# Mutations in a minibinder against a fungal ribonuclease H

Target, ribonuclease H from Mycenaceae: MPFILEAWTDGACRRNGYPDAVGGAGVWFPRYPPGNRAEPLPQLPPPTSSRAELTAIILALEAVNEKQEQICAGNNFPPFFHVTINSDSEYSVKCLNGWILDWIQNGWRTYDNRPVINSDLIFQAHNLRLEIEGAFKGARITFNQVSRAENVTADQLANDGCDKAERELQGIQNGFY

Starting design, a 70-residue minibinder: MSREERRRRRRRRIFRRIYRQLLPMLTPEEQEAFKVYLAREGVVSDPSSTRPLFRVFGEFVYLYRASKAQ

Predicted structure:
């Protein structure tokens, strides 16, 4: 039986650039609800919109990897294993589809010899992709750019993640005696 | 060797491979500081997950480089 899934990812950041910034990451699998996520970003490193978008992609990849492990445990290997991860972040898609190839070869430096921003998250996503693609012969992950208008459900889940981050921040302040 | 033991060995290899691949992202000075930071955070070669290694790496990079901007 083929394994073919589609995931929609989105990130959100409130008060970007301020010390109390919060971020959220949303993942929606229309045909695989156990993969759905609405999670806060950690406060450190400080959240940004770009970090939230990349985190959402990582959460989607982690959900796929959990499913891949279930398949391996059941010893029922599919003839096709293909997951499309949709993001409305041009930056995130360019990082993972293209720029990462250069960065791996040059030690994660920009053309002007500065460290690549968000390299921790970009490499984490890349490592997860390789782990999934290495589990089955012919497994493939595709990163696809979509419009914001198409990405409403993932956007709502990212906003839910921000709400969780706000409550976590409130809990820290209230518990501080 | 059991299937679970093989999975644990694989995860340990993945953890070590990722650690070696993260080091080139750092200068030699940063690599030395990262070793200390990683030990202090209690991240060990536990095969259960690589998520703590990535979290600690991201935190370290931000904190260390912010301190150099003083």
């Amino acid at each position: 039986m083929p394994f073919i899934l589609e995931a929609w990812t989105d990130g959100a950041c409130r008060r970007n650039g301020y010390p109390d910034a919060v971020g959220g990451a949303g993942v929606w699998f229309p045909r695989y609800p156990p993969g759905n996520r609405a999670e806060p970003l950690p406060q450190l490193p400080p959240p940004t919109s770009s970090r939230a978008e990349l985190t959402a992609i990582i959460l989607a990849l982690e959900a796929v990897n959990e499913k891949q492990e279930q398949i391996c445990a059941g010893n029922n290997f599919p003839p096709f294993f293909h997951v499309t991860i949709n993001s409305d972040s041009e930056y995130s898609v360019k990082c993972l589809n293209g720029w990462i190839l250069d960065w791996i070869q040059n030690g994660w430096r920009t053309y002007d010899n500065r460290p690549v921003i968000n390299s921790d998250l970009i490499f984490q996503a890349h490592n997860l992709r390789l782990e999934i693609e290495g589990a089955f012969k012919g497994a493939r992950i595709t990163f696809n750019q979509v419009s914001r208008a198409e990405n409403v459900t993932a956007d709502q889940l990212a906003n839910d993640g921000c709400d969780k981050a706000e409550r976590e921040l409130q809990g820290i302040q209230n518990g501080f005696y | 060797m059991s299937r679970e033991e093989r999975r644990r060995r694989r995860r340990r290899r993945i953890f070590r491979r990722i650690y070696r691949q993260l080091l080139p992202m750092l200068t030699p000075e940063e690599q030395e500081a990262f070793k200390v930071y990683l030990a202090r955070e209690g991240v060990v070669s536990d095969p259960s997950s690589t998520r703590p290694l990535f979290r600690v790496f991201g935190e370290f990079v931000y904190l260390y480089r912010a301190s150099k901007a003083q």

The site combined a helical face of the target (D120, F123, Q124, N127, with E62 nearby) and loops around P45, W108 and P115. The binder met it with helices 1 and 3. All structures and binding effects were computed with a model, not measured. Mutations always refer to the binder, and the starting design was the first lead.

## 1. Positions 21, 54 and 65

Q21->M, F54->L and R65->M were predicted to impair binding. M21 and M65 still met target F123 and P115, respectively, but the smaller L54 reached target F123 and Q124 without N127. Elsewhere, binder E30 gained a salt bridge to target R109, while binder I18 lost target N127 and binder R51 lost target E39.

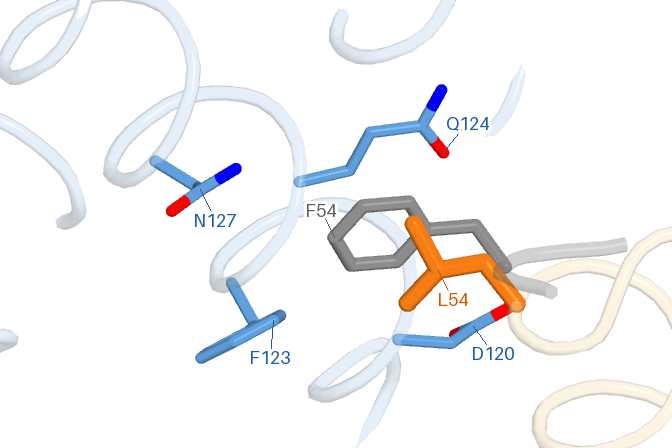
F54->L near target D120, F123, Q124 and N127, with the old side chain gray, the new one orange and target residues blue. These views use one predicted model apiece and draw its polar contacts as dashes; the text goes by what most predictions agree on, which may be fewer bonds.

## 2. Positions 7, 25 and 58

R7->H, M25->Q and G58->Y scored far below the current lead, and the model could not place the binder reliably. R7 had made no lasting contact. Glutamine may have been too polar to replace M25 against target W108 and S119, and tyrosine too large where G58 grazed target P45 and D120.

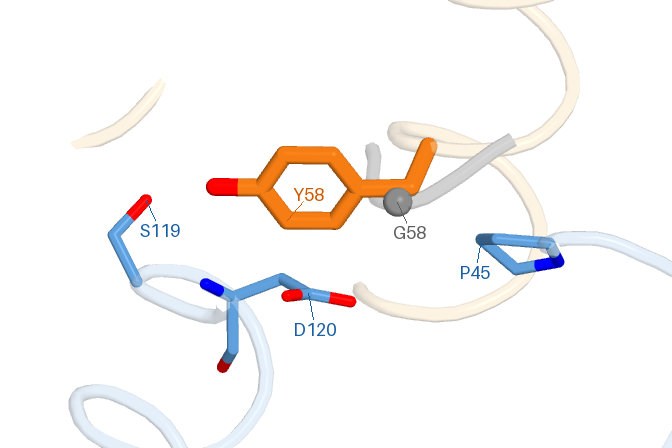
G58->Y near target P45, S119 and D120.

## 3. Positions 17, 51 and 54

R17->V, R51->L and F54->R made the design much less likely to bind, by the model, and left its placement uncertain. The new side chains could not reproduce R17's hydrogen bond to target N127, R51's salt bridges to target E39 and E62, or F54's aromatic packing.

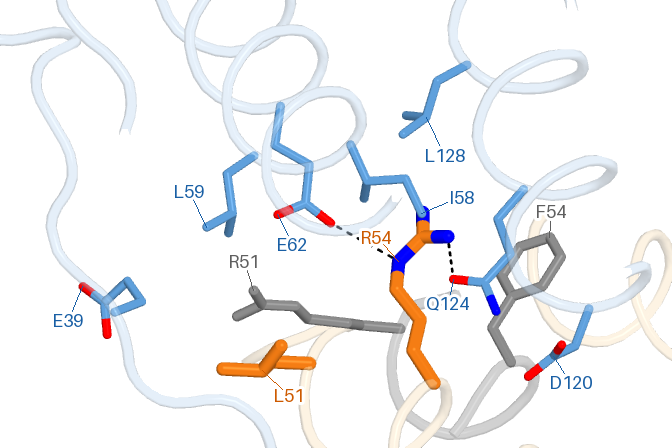
F54->R and R51->L near target E39, E62, D120 and Q124.

## 4. Positions 14, 51 and 65

I14->L, R51->K and R65->F were predicted to improve binding and were carried forward. L14, like isoleucine, only brushed target E131. K51 kept the salt bridge to target E62 but not E39, and F65 lay against target R114 as well as P115.

Binder V61 also reached target P115, while target R109 gained a backbone hydrogen bond with binder M25 and a salt bridge with binder E30. A closer fit to this loop may explain the gain, though no mutation was tested alone.

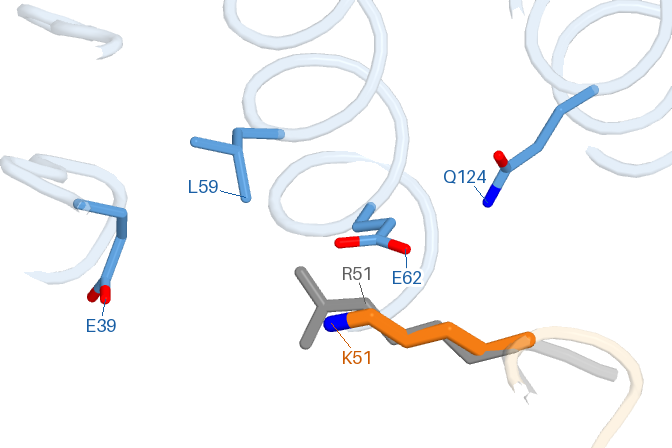
R51->K near target E39, L59, E62 and Q124.

## 5. Positions 18, 26 and 30

I18->L, L26->D and E30->S were predicted to weaken binding sharply, and no dependable complex emerged. I18 had rested against target N127. Serine could not keep E30's salt bridge to target R109, and aspartate put a charge where L26 had skimmed target R109 and P115.

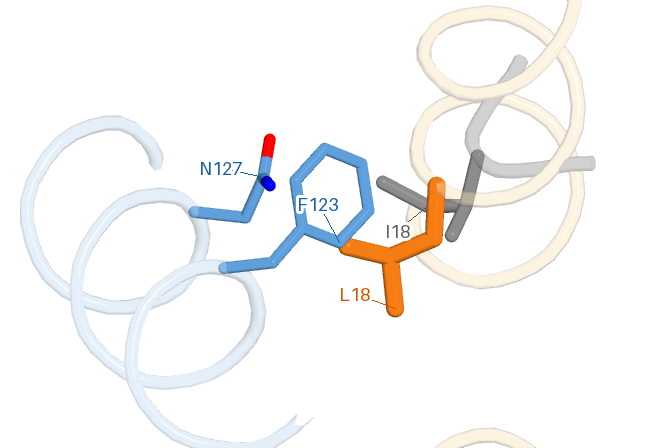
I18->L near target F123 and N127.

## 6. Positions 10, 25 and 59

R10->K, M25->Q and E59->V scored far below the current lead, with the binding mode unresolved. R10 had paired with target E131, M25 had nestled against target W108 and F123, and E59 had met target L44. The repeated setback with Q25 suggested that its amide suited the aromatic patch poorly.

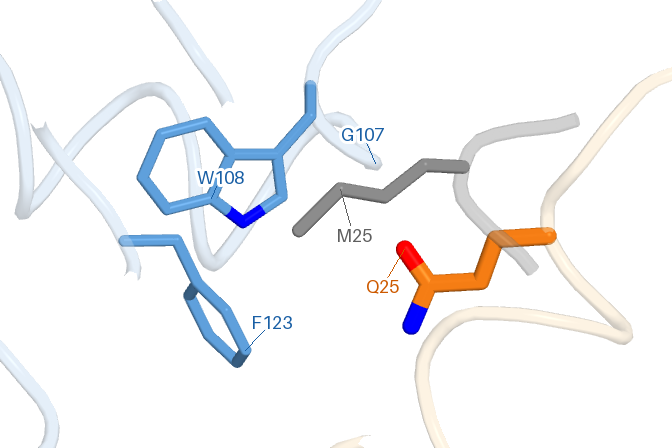
M25->Q, laid onto the earlier design's pose, near target G107, W108 and F123.

## 7. Positions 25, 54 and 62

M25->W, F54->S and Y62->V were predicted to be very harmful, and the model settled on no clear arrangement. Tryptophan may have crowded the space by target W108. Serine and valine removed the rings that had covered target F123 and Q124 (from F54) and target L44, P45 and P46 (from Y62).

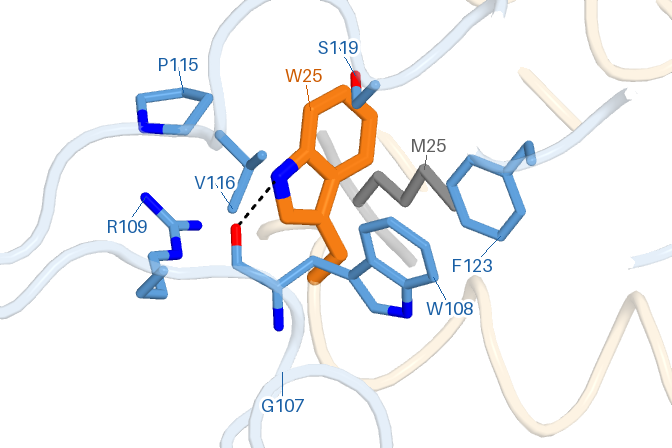
M25->W near target W108, R109, P115 and F123.

## 8. Positions 25, 27 and 63

M25->V, T27->V and L63->W were predicted to impair binding severely. V25 kept methionine's contacts and added target P115. V27 still brushed target R109 but no longer N113, and W63 lost leucine's contact with target L44. These modest changes did not readily explain so large a drop.

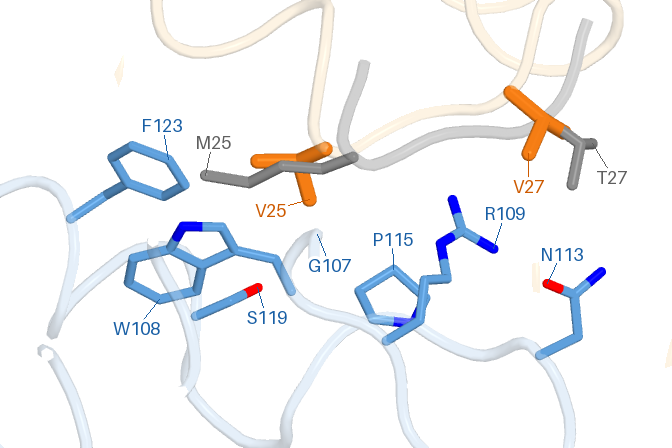
M25->V and T27->V near target W108, R109, N113, P115 and F123.

## 9. Positions 14, 15 and 65

L14->Q, F15->Y and F65->R scored about level with the current lead and were not kept. Q14 formed a hydrogen bond to target E131, while position 15 stayed off the interface. R65 retained target P115 but not R114, and the loop contacts that binder M25, E30 and V61 had gained in round 4 disappeared. Either the new bond compensated, or those contacts mattered less than they seemed to.

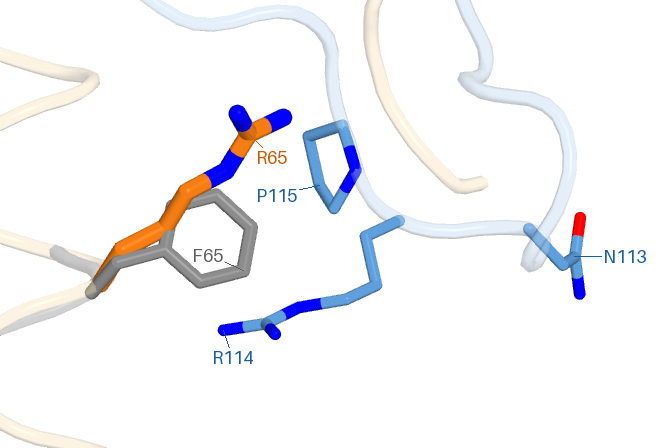
F65->R near target N113, R114 and P115.

## 10. Positions 54, 58 and 65

With F54->H, G58->E and F65->W, the design was far less likely to bind, by the model, and its position was poorly defined. Histidine offered target F123 a smaller, more polar ring, and tryptophan added bulk by target R114 and P115. Glutamate may have been both cramped and repelled beside target D120.

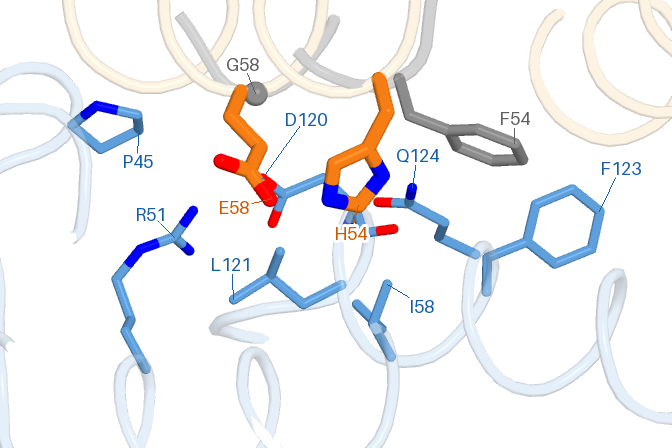
F54->H and G58->E, laid onto the earlier design's pose, near target P45, D120, F123 and Q124.

## 11. Positions 21, 26 and 58

Q21->M, L26->M and G58->A were predicted to weaken binding greatly, leaving no trustworthy placement. Q21 had lain against target F123, and L26 at the edge of the target's R109 loop. Alanine fared poorly here, as tyrosine and glutamate had, hinting that position 58 had no room for a side chain. However, M21 had also accompanied the decline in round 1.

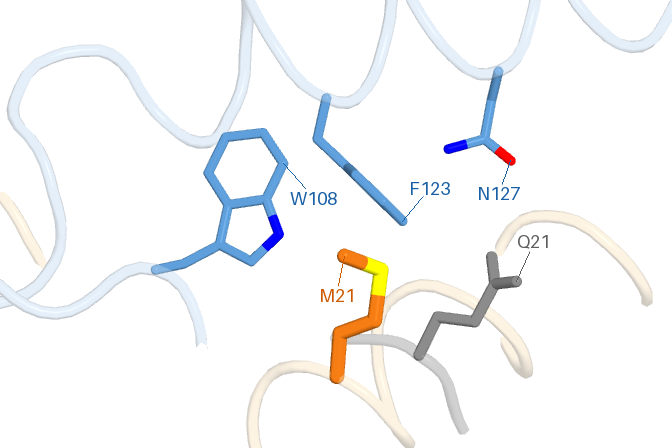
Q21->M, laid onto the earlier design's pose, near target W108, F123 and N127.

## 12. Positions 10, 14 and 21

R10->L, L14->N and Q21->N were predicted to be harmless but no better, so the current lead stayed. Positions 10 and 14 lost touch with target E131, but binder R17 took over the salt bridge, perhaps offsetting the loss. N21, a shorter amide, still met target F123.

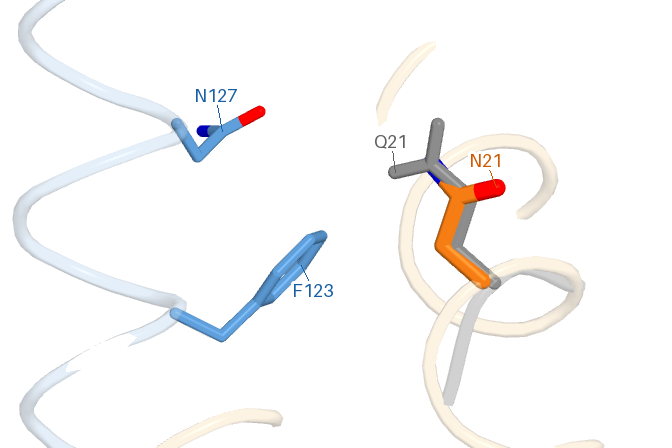
Q21->N near target F123 and N127.

## 13. Positions 10, 62 and 63

R10->Q, Y62->G and L63->E scored far below the current lead, with no reliable docking. Since R10 had been replaceable in round 12, the other mutations were likelier causes. Glycine stripped away the ring covering target L44, P45 and P46, and glutamate set a charge beside the nonpolar L44.

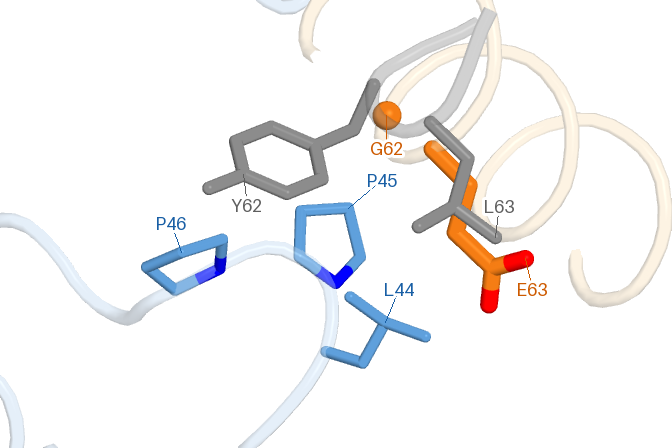
Y62->G and L63->E, laid onto the earlier design's pose, near target L44, P45 and P46.

## 14. Positions 24, 50 and 68

P24->L, T50->V and K68->A were predicted to strengthen binding and joined the lead. L24, like proline, only grazed target G107, and positions 50 and 68 made no lasting contact before or after. Binder K51 now packed against target E62 besides forming its salt bridge. The contacts explained little, but removing a proline may have steadied helix 1.

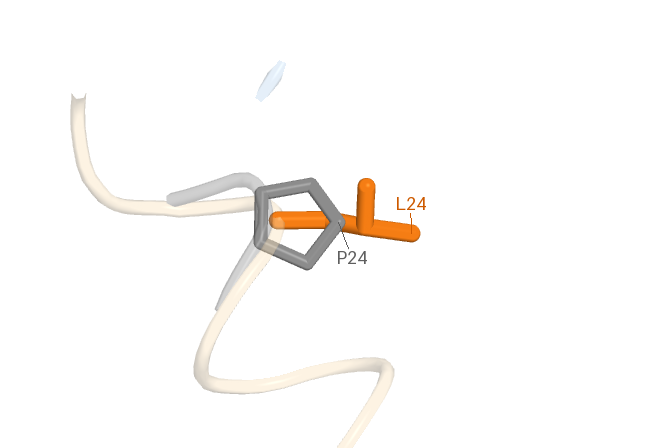
P24->L, with no target residue close enough to be drawn.

## 15. Positions 30, 51 and 69

E30->I, K51->A and A69->Q were predicted to be very harmful, and the complex could not be modelled with confidence. A69 had only skimmed target R114. The other two mutations removed the charges paired with target R109 and E62, a plausible cause of the decline.

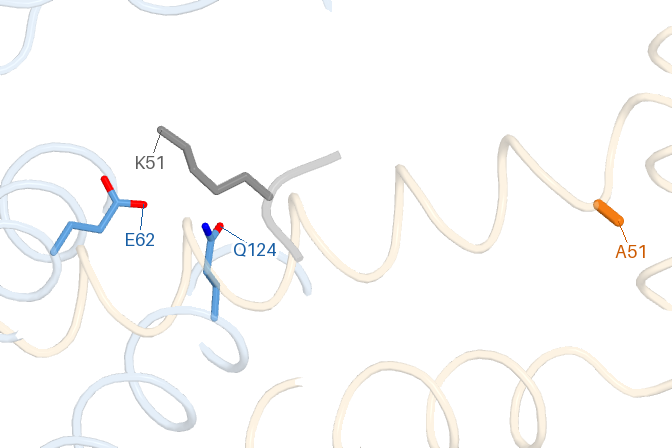
K51->A, laid onto the earlier design's pose, near target E62 and Q124.

## The final design

The best design came from round 14 and carried I14->L, P24->L, T50->V, R51->K, R65->F and K68->A. It scored far above the start, with a confidently modelled interface.

Final sequence: MSREERRRRRRRRLFRRIYRQLLLMLTPEEQEAFKVYLAREGVVSDPSSVKPLFRVFGEFVYLYFASAAQ

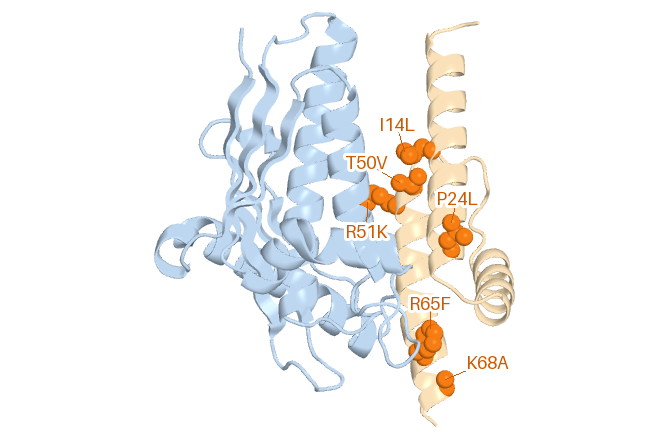
The final complex, with the target pale blue, the binder pale orange and side chains that differ from the start as orange spheres.

## What the predictions favor

Because mutations came in groups, these preferences were inferences. The predictions favored a largely nonpolar core: binder F54 over target F123, Q124 and N127, binder M25 against target W108 and F123, and binder Y62 and L63 on the target's L44 loop. Binder I18, L22, F57 and V61 added packing throughout the final interface.

Around that core, they favored a positive residue at binder position 51 for target E62, a glutamate at 30 for target R109, and a hydrogen-bond donor at 17 for target N127. Phenylalanine at 65 suited target R114 and P115, although arginine was tolerated in one combination. An amide suited position 21, and positions 10 and 14 accepted some variation.

The predictions argued against adding a side chain at 58, replacing M25, F54, Y62 or L63, and removing the charge at 30 or 51.